# Mutating a minibinder against a putative pre-16S rRNA nuclease

The target, a putative bacterial pre-16S rRNA nuclease: MRYLGIDFGLKRIGLAISDESNKIAFGLNTLENRGPKDFFNNIKLLINKYNISKIVIGFPTNMDGTPGNLSRELSKFIDTLKKIPEVEIITWDERLTSVEGGKIARELGKKDKGTIDRIAATLILQSYLDYINRLTTPEGPSTL

The starting binder, 70 residues long: DKKEEKLLIRFYEFMMRKFMERLEELVEELEKASSPKEYKRKLKQINDLFKAIEEFYEYMEKELKKVRAQ

Predicted structure:
């Protein structure tokens, strides 16, 4: 069972997929954001193609820290995804990631998302994979 | 611009380290494979990783050229 990473945007939606062992993330082609119904249909196709059991969605941050159009639009898309049985939906704060991955993600979050959508989705998913793999190491969860 | 180029290079380096670490893991697992079925499964995982690395390299090369042409 694989995991899907999503970087939600008003114009485009970045996508990434894990390997079969959920260790490494790969970027996928982006989707145009044509609304929740189109998004839902495309995600269902991906779920079937890759046998996806978990969807990791980057937590949207406004530059001033307030909810905006992005957060409300994302909520509609998340509500659609919750209708899919047997798929876990995770909102993920990439600041909880590995040191290097988290530094890159924070710098990307300061940029216009229209330029680097595929990279953002890859980092979101990779940071989550790094986190869960630390929880399963013989050393246990690392100190945050 | 230069900040965007630097960010792309850092992302490339970060992901390449992840790919190489994964490849090392898969090679070790392949060496320890105890059945023909397990061996074939690990070879497929290694081949899939190389395909993903090739696609990643091509994508990053395109993005870097765009940034440098500006």
């Amino acid at each position: 069972m694989r995991y899907l990473g999503i970087d939600f945007g008003l114009k485009r939606i970045g996508l990434a997929i894990s390997d079969e062992s959920n260790k490494i993330a790969f970027g996928l082609n982006t989707l145009e954001n044509r609304g929740p119904k189109d998004f839902f249909n495309n995600i269902k196709l991906l779920i079937n193609k890759y046998n996806i059991s978990k969807i990791v969605i980057g937590f949207p941050t406004n530059m001033d820290g307030t909810p905006g159009n992005l957060s409300r639009e994302l909520s509609k898309f998340i509500d659609t995804l919750k209708k899919i049985p047997e798929v876990e939906i995770i909102t993920w704060d990439e600041r909880l990631t590995s040191v290097e991955g988290g530094k890159i993600a924070r710098e990307l979050g300061k940029k216009d998302k229209g330029t680097i959508d595929r990279i953002a989705a890859t980092l979101i998913l990779q940071s989550y994979l790094d986190y869960i793999n630390r929880l399963t190491t013989p050393e246990g969860p690392s100190t945050l | 611009d230069k900040k965007e180029e630097k960010l792309l290079i850092r992302f490339y380096e970060f992901m390449m380290r992840k790919f190489m670490e994964r490849l090392e893991e898969l090679v070790e697992e392949l060496e320890k494979a105890s059945s023909p079925k397990e061996y074939k499964r690990k070879l497929k995982q290694i081949n899939d990783l190389f395909k993903a690395i090739e696609e990643f390299y091509e994508y990053m090369e395109k993005e870097l050229k765009k940034v440098r042409a500006q």

The site combined a helical surface of the target, including Ile104, Ile119, Thr122 and Leu123, with a loop and strand running from Asp19 to Phe26. The binder's first helix lay across both regions, while its second reached target Phe26 and Arg118. All structures here were modeled, so every effect on binding is a prediction rather than a measurement.

Each step mutated the running best, initially the starting design, and was compared with it.

## Step 1: R22F

Binder Arg22, in the first helix, formed a salt bridge with target Asp19, hydrogen-bonded to Ser21 and packed against Ile24 and the like-charged Lys23. R22F was predicted to be tolerated, leaving the running best unchanged. The ring packed on target Asp19, Lys23 and Ile24. Relief from repulsion may have offset the lost polar bonds.

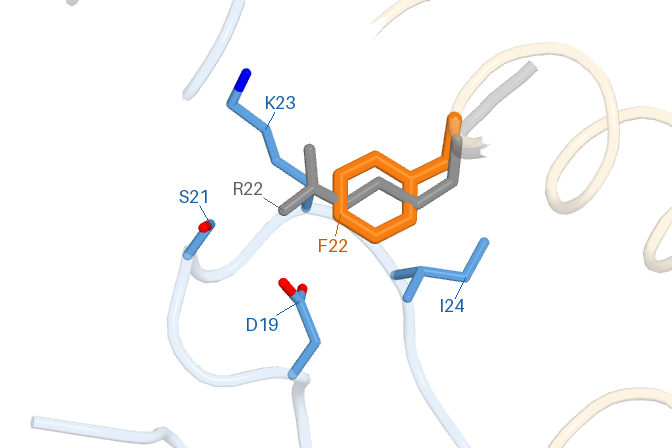
R22F beside target Asp19, Ser21, Lys23 and Ile24, with the old side chain gray, the new one orange and target residues blue. Here and below, any dashes link polar atoms that lie close in one sampled model; the discussion ignores those that don't recur across predictions.

## Step 2: F19M and L49T

Binder Phe19, in the first helix, packed on target Ile24 and Phe26, and Leu49, in the second, also leaned on Phe26. The pair was predicted to be damaging and was dropped. Met19 kept only target Ile24, and Thr49 had no steady partner. Withdrawing both side chains from target Phe26 probably left its ring poorly covered, although salt bridges to target Asp19 and Lys23 also disappeared.

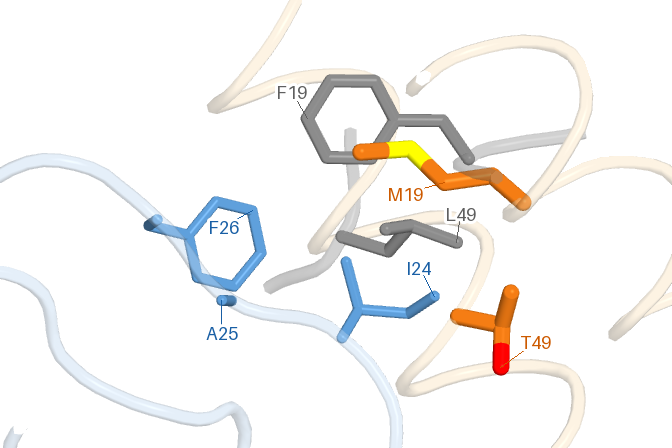
F19M and L49T with target Ile24, Ala25 and Phe26.

## Step 3: E55D

Binder Glu55, in the second helix, had no lasting contact with the target. Shortening it to aspartate was predicted to be tolerated, and the running best stood. Asp55 formed a salt bridge with target Arg118, but binder Glu25 lost its bridge to target Lys23, perhaps an even trade.

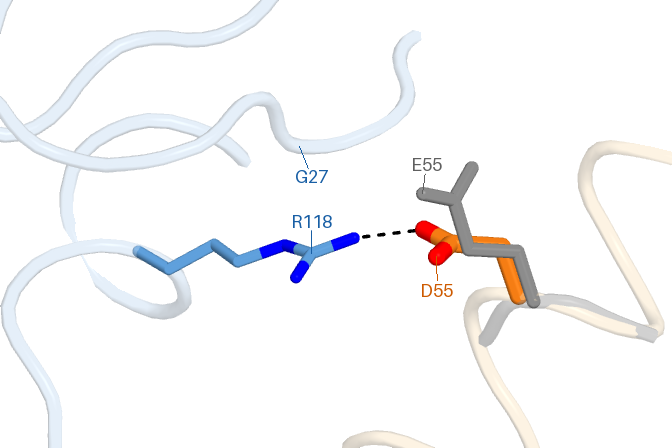
E55D with target Gly27 and Arg118.

## Step 4: E25Q and K44L

Binder Glu25, in the first helix, paired with target Lys23, while Lys44, in the second, grazed target Glu20. The predicted effect was neutral, so these tolerated mutations were left behind. Gln25 only brushed target Lys23, and Leu44 made no stable contact. Neither original charge seemed essential.

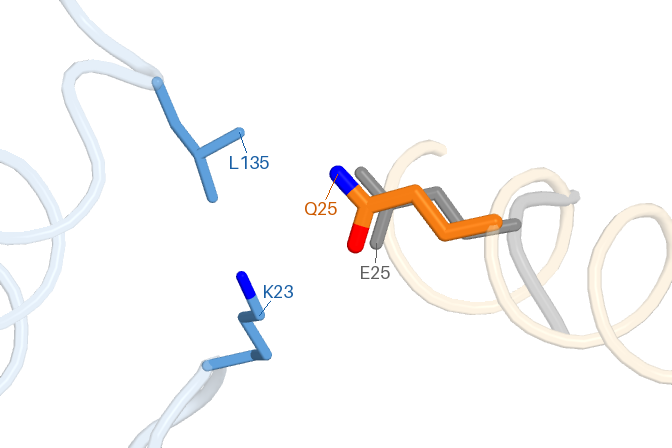
E25Q with target Lys23 and Leu135.

## Step 5: F19M and A52I

Binder Phe19 touched target Ile24 and Phe26, and the small Ala52, in the second helix, also met Phe26. This combination was predicted to be advantageous and became the running best. Met19 again held only target Ile24, while Ile52 packed on Phe26. Binder Lys44 gained a salt bridge to target Glu20, and those to Asp19 and Lys23 lapsed. The larger isoleucine plausibly covered the ring that methionine had left, though this step could not separate the two mutations.

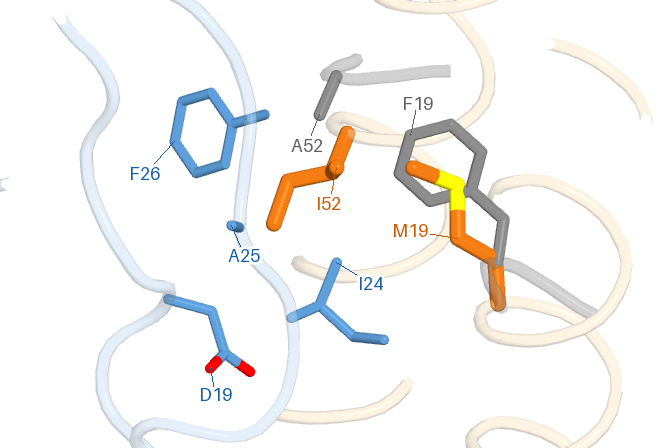
F19M and A52I with target Asp19, Ile24, Ala25 and Phe26.

## Step 6: F14Y

Binder Phe14, in the first helix, rested on target Glu100, Gly101, Ile104 and Leu123. Tyrosine was predicted to be tolerated, without displacing the running best. It preserved that packing and added a hydrogen bond to target Asp130. Such a bond competes with water, which may explain the lack of gain.

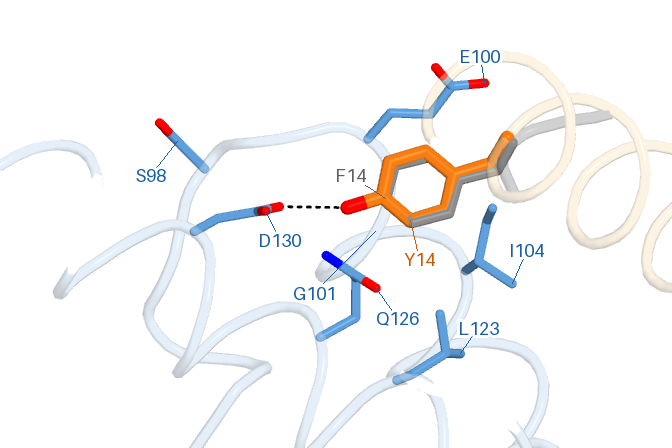
F14Y amid target Ser98, Glu100, Gly101, Ile104, Leu123, Gln126 and Asp130.

## Step 7: I52V

Binder Ile52 packed against target Phe26. Trimming it to valine was predicted to be severely damaging, so isoleucine stayed. Val52 still touched the ring, and the salt bridges around the target loop reverted to their starting pattern. The contacts alone did not explain so large a loss, but valine, a carbon smaller, may have filled the space less snugly.

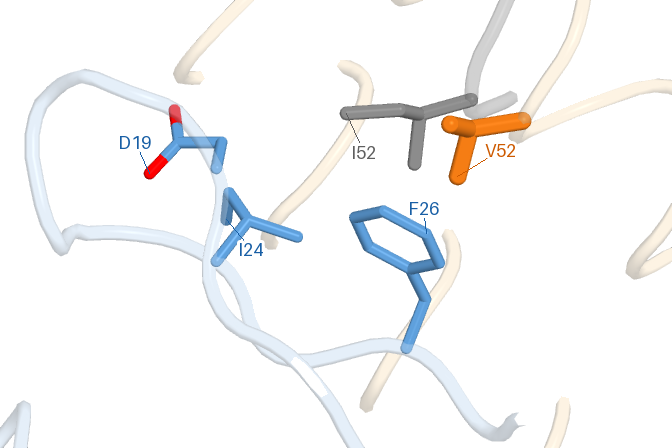
I52V with target Asp19, Ile24 and Phe26.

## Step 8: D1E and F14Y

Binder Asp1, in the terminal loop, had no regular target partner, whereas Phe14 lay on target Glu100, Gly101, Ile104 and Leu123. Together the mutations were predicted to be tolerated, and neither was kept. Glu1 remained unengaged, and Tyr14 again bonded to target Asp130. Exchanging acids away from the interface apparently added nothing.

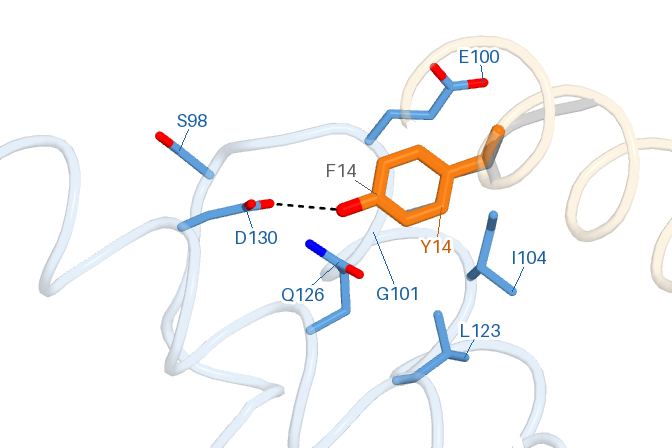
F14Y with target Ser98, Glu100, Gly101, Ile104, Leu123, Gln126 and Asp130.

## Step 9: F56E

Binder Phe56, in the second helix, made no persistent target contact. Glutamate was predicted to be tolerated here, and the running best held. Glu56 packed on target Phe26 and paired with Arg118. Binder Tyr12 also bonded to that arginine, and binder Asp1 paired with target Lys111. The cost of stripping water from these polar groups may have canceled their benefit.

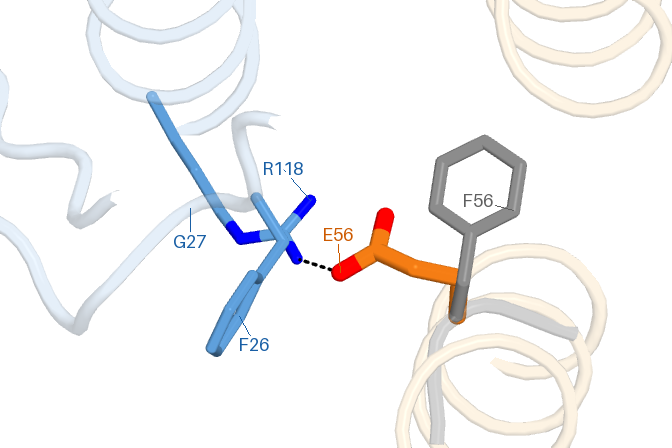
F56E with target Phe26, Gly27 and Arg118.

## Step 10: R22Y

Binder Arg22 now hydrogen-bonded to target Ser21 and packed on Lys23 and Ile24. With little predicted change, R22Y counted as tolerated but was not adopted. Tyrosine reproduced both the bond and the packing without a positive charge. As with phenylalanine, the result suggested that a large side chain could serve here, charged or not.

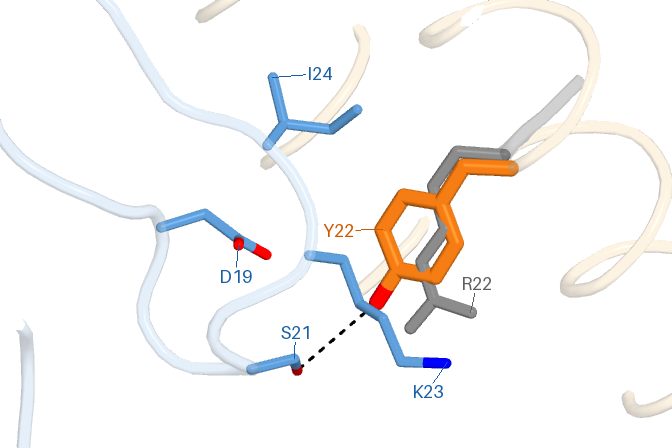
R22Y with target Asp19, Ser21, Lys23 and Ile24.

## Step 11: D48E

Binder Asp48, in the second helix, sat near the like-charged target Glu20. Lengthening it was predicted to be advantageous, and D48E joined the running best. Glu48 formed a salt bridge with target Arg2, hydrogen-bonded to the backbone of Glu20 and packed on Asp19. The extra methylene probably brought these partners within reach, outweighing repulsion from target Asp19 and the loss of binder Lys44's salt bridge.

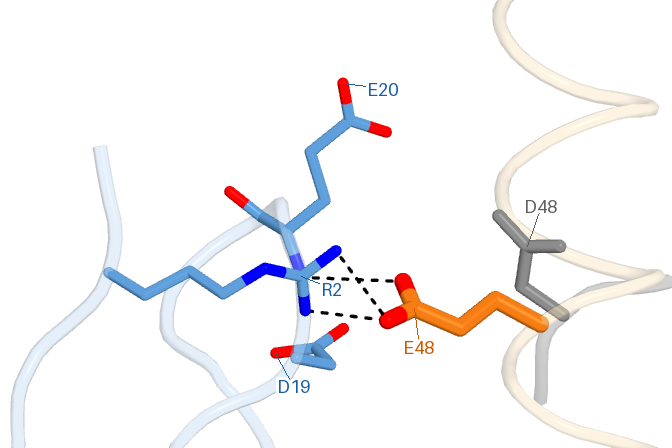
D48E with target Arg2, Asp19 and Glu20.

## Step 12: I52V

In the updated design, binder Ile52 touched target Asp19 as well as Phe26. Valine was again predicted to be strongly damaging and was discarded. Val52 retained only target Phe26, and binder Glu48 lost its packing on target Asp19 and its backbone bond to Glu20. Isoleucine's bulk thus seemed to help seat the neighboring part of the helix too.

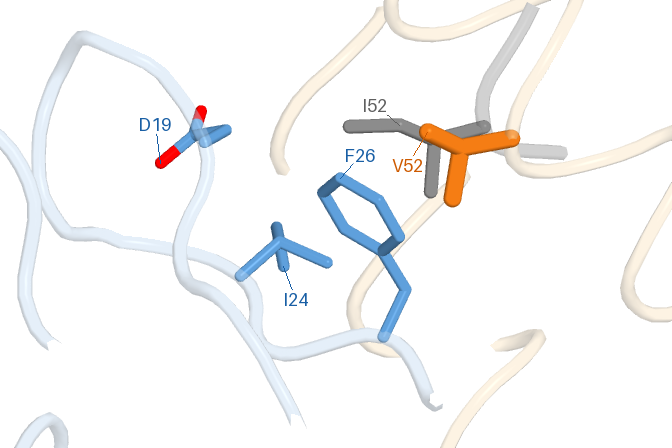
I52V near target Asp19, Ile24 and Phe26.

## Step 13: R22Y and F56E

Binder Arg22 contacted target Ser21, Lys23 and Ile24, while Phe56 had no steady partner. Combined, the mutations were predicted to be damaging, and the running best was retained. Tyr22 kept its predecessor's partners and added a hydrogen bond to target Asp19, while Glu56 met target Phe26 and Arg118. These contacts did not account for the decline. Each mutation had been tolerated alone before D48E, so either their pairing or the new background could have been responsible.

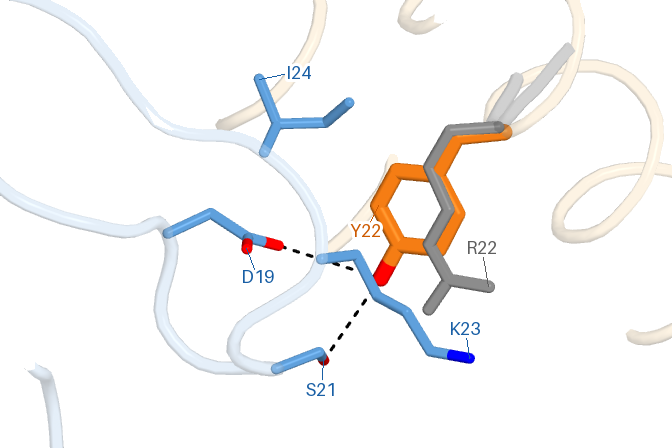
R22Y near target Asp19, Ser21, Lys23 and Ile24.

## Step 14: Q45L

Binder Gln45, in the second helix, lightly touched target Glu20 and Ser21. The prediction was that leucine would be tolerated, and it was not carried forward. Leu45 packed on target Ser21, and binder Lys44 regained its bridge to target Glu20. This polar stretch of loop probably offered leucine little hydrophobic surface to bury.

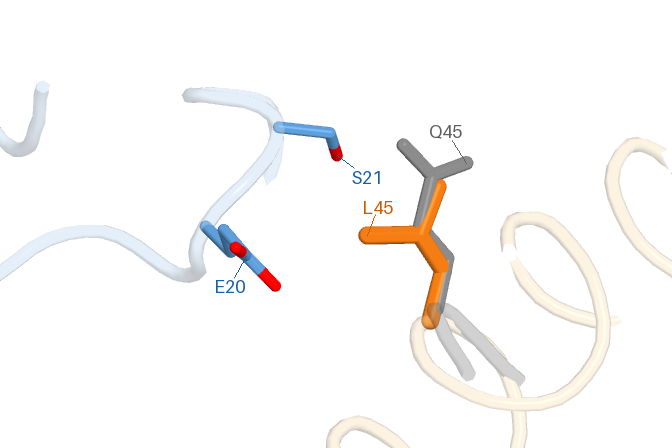
Q45L with target Glu20 and Ser21.

## Step 15: F14Y

Binder Phe14 still lay against target Glu100, Gly101, Ile104 and Leu123. Tyrosine was once more predicted to be tolerated, and phenylalanine remained. The packing persisted, this time without the bond to target Asp130. Similar outcomes with and without that bond suggested that the hydroxyl mattered little.

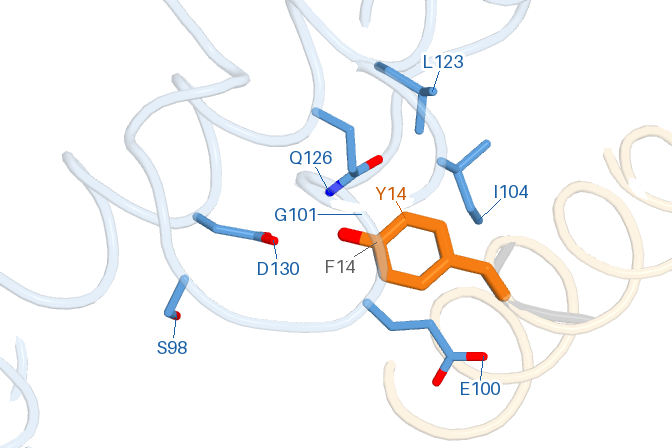
F14Y near target Ser98, Glu100, Gly101, Ile104, Leu123, Gln126 and Asp130.

## Step 16: E4D and Y59F

Binder Glu4, early in the first helix, skimmed target Lys111 and Ile116, and Tyr59, in the second, packed on target Arg118. Both changes together were predicted to be tolerated, so the running best stayed. Asp4 formed salt bridges with target Lys111 and Lys113, and Phe59 touched Ile119 as well as Arg118. These additions may have been too peripheral to help.

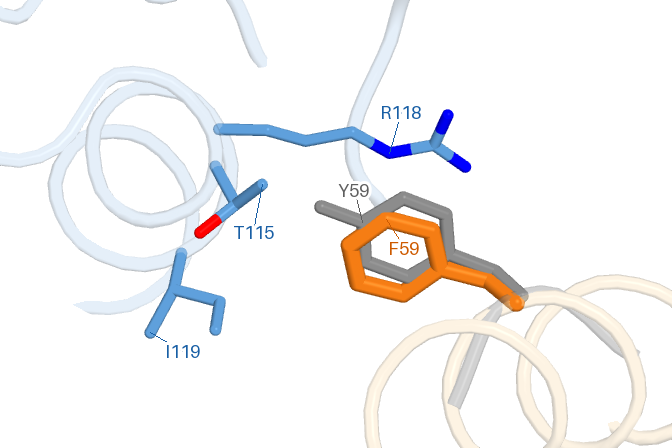
Y59F with target Thr115, Arg118 and Ile119.

## Step 17: L49K

Binder Leu49 by now made only glancing contact with target Ile24. Lysine was predicted to be highly damaging and was rejected. The complex could not be modeled with confidence, so no new contacts could be assigned. A charge beside the hydrophobic patch may have been costly, or leucine may have supported the binder's own fold. Either would be consistent with the decline when threonine accompanied F19M.

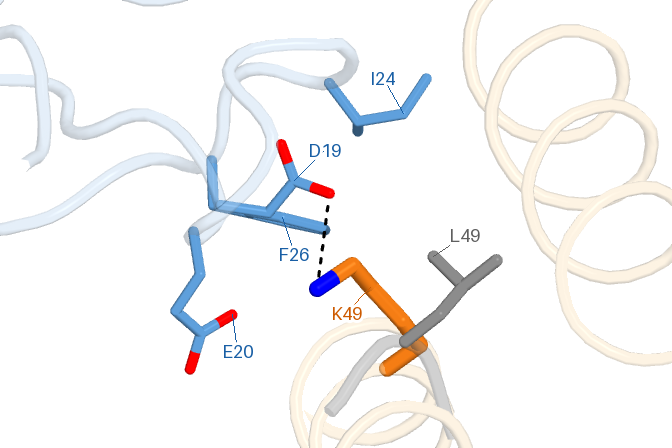
L49K with target Asp19, Glu20, Ile24 and Phe26.

## The final design

The best design overall came from step 11 and carried F19M, A52I and D48E. It was predicted to be far better than the start, with a confidently modeled interface.

Its sequence: DKKEEKLLIRFYEFMMRKMMERLEELVEELEKASSPKEYKRKLKQINELFKIIEEFYEYMEKELKKVRAQ

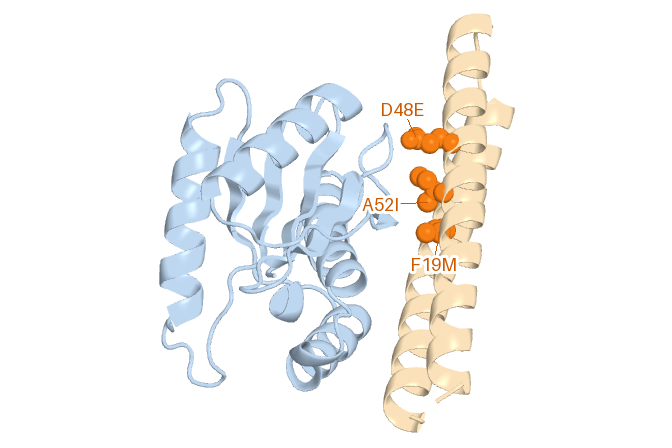
The whole final complex, with the target pale blue, the binder pale orange and side chains differing from the start as orange spheres.

## What this target wants from a binder

On the target's helices, the favored models kept hydrophobic binder residues Leu7, Phe11, Phe14 and Met15 over Ile104, Leu108, Ile119, Thr122 and Leu123. Binder Arg10 paired with target Glu100 and Glu107, and binder Lys18 with target Asp130. Of these positions, only 14 was varied, and either aromatic ring tried suited it.

At the target's loop and strand, the predictions favored binder Ile52 against Phe26, together with Met19 against Ile24. They preferred an acid at binder position 48 long enough to reach target Arg2 and the Glu20 backbone, and favored keeping Leu49. Binder position 22 accepted arginine or an aromatic ring, and position 59 placed a ring against target Arg118.

The predictions argued against shrinking binder Ile52 to valine, placing a charged or polar residue at 49 (clearest for lysine), and combining R22Y with F56E. Extra salt bridges at the rim brought no clear predicted gain, so close packing near target Phe26 and sufficient reach toward Arg2 appeared to matter more.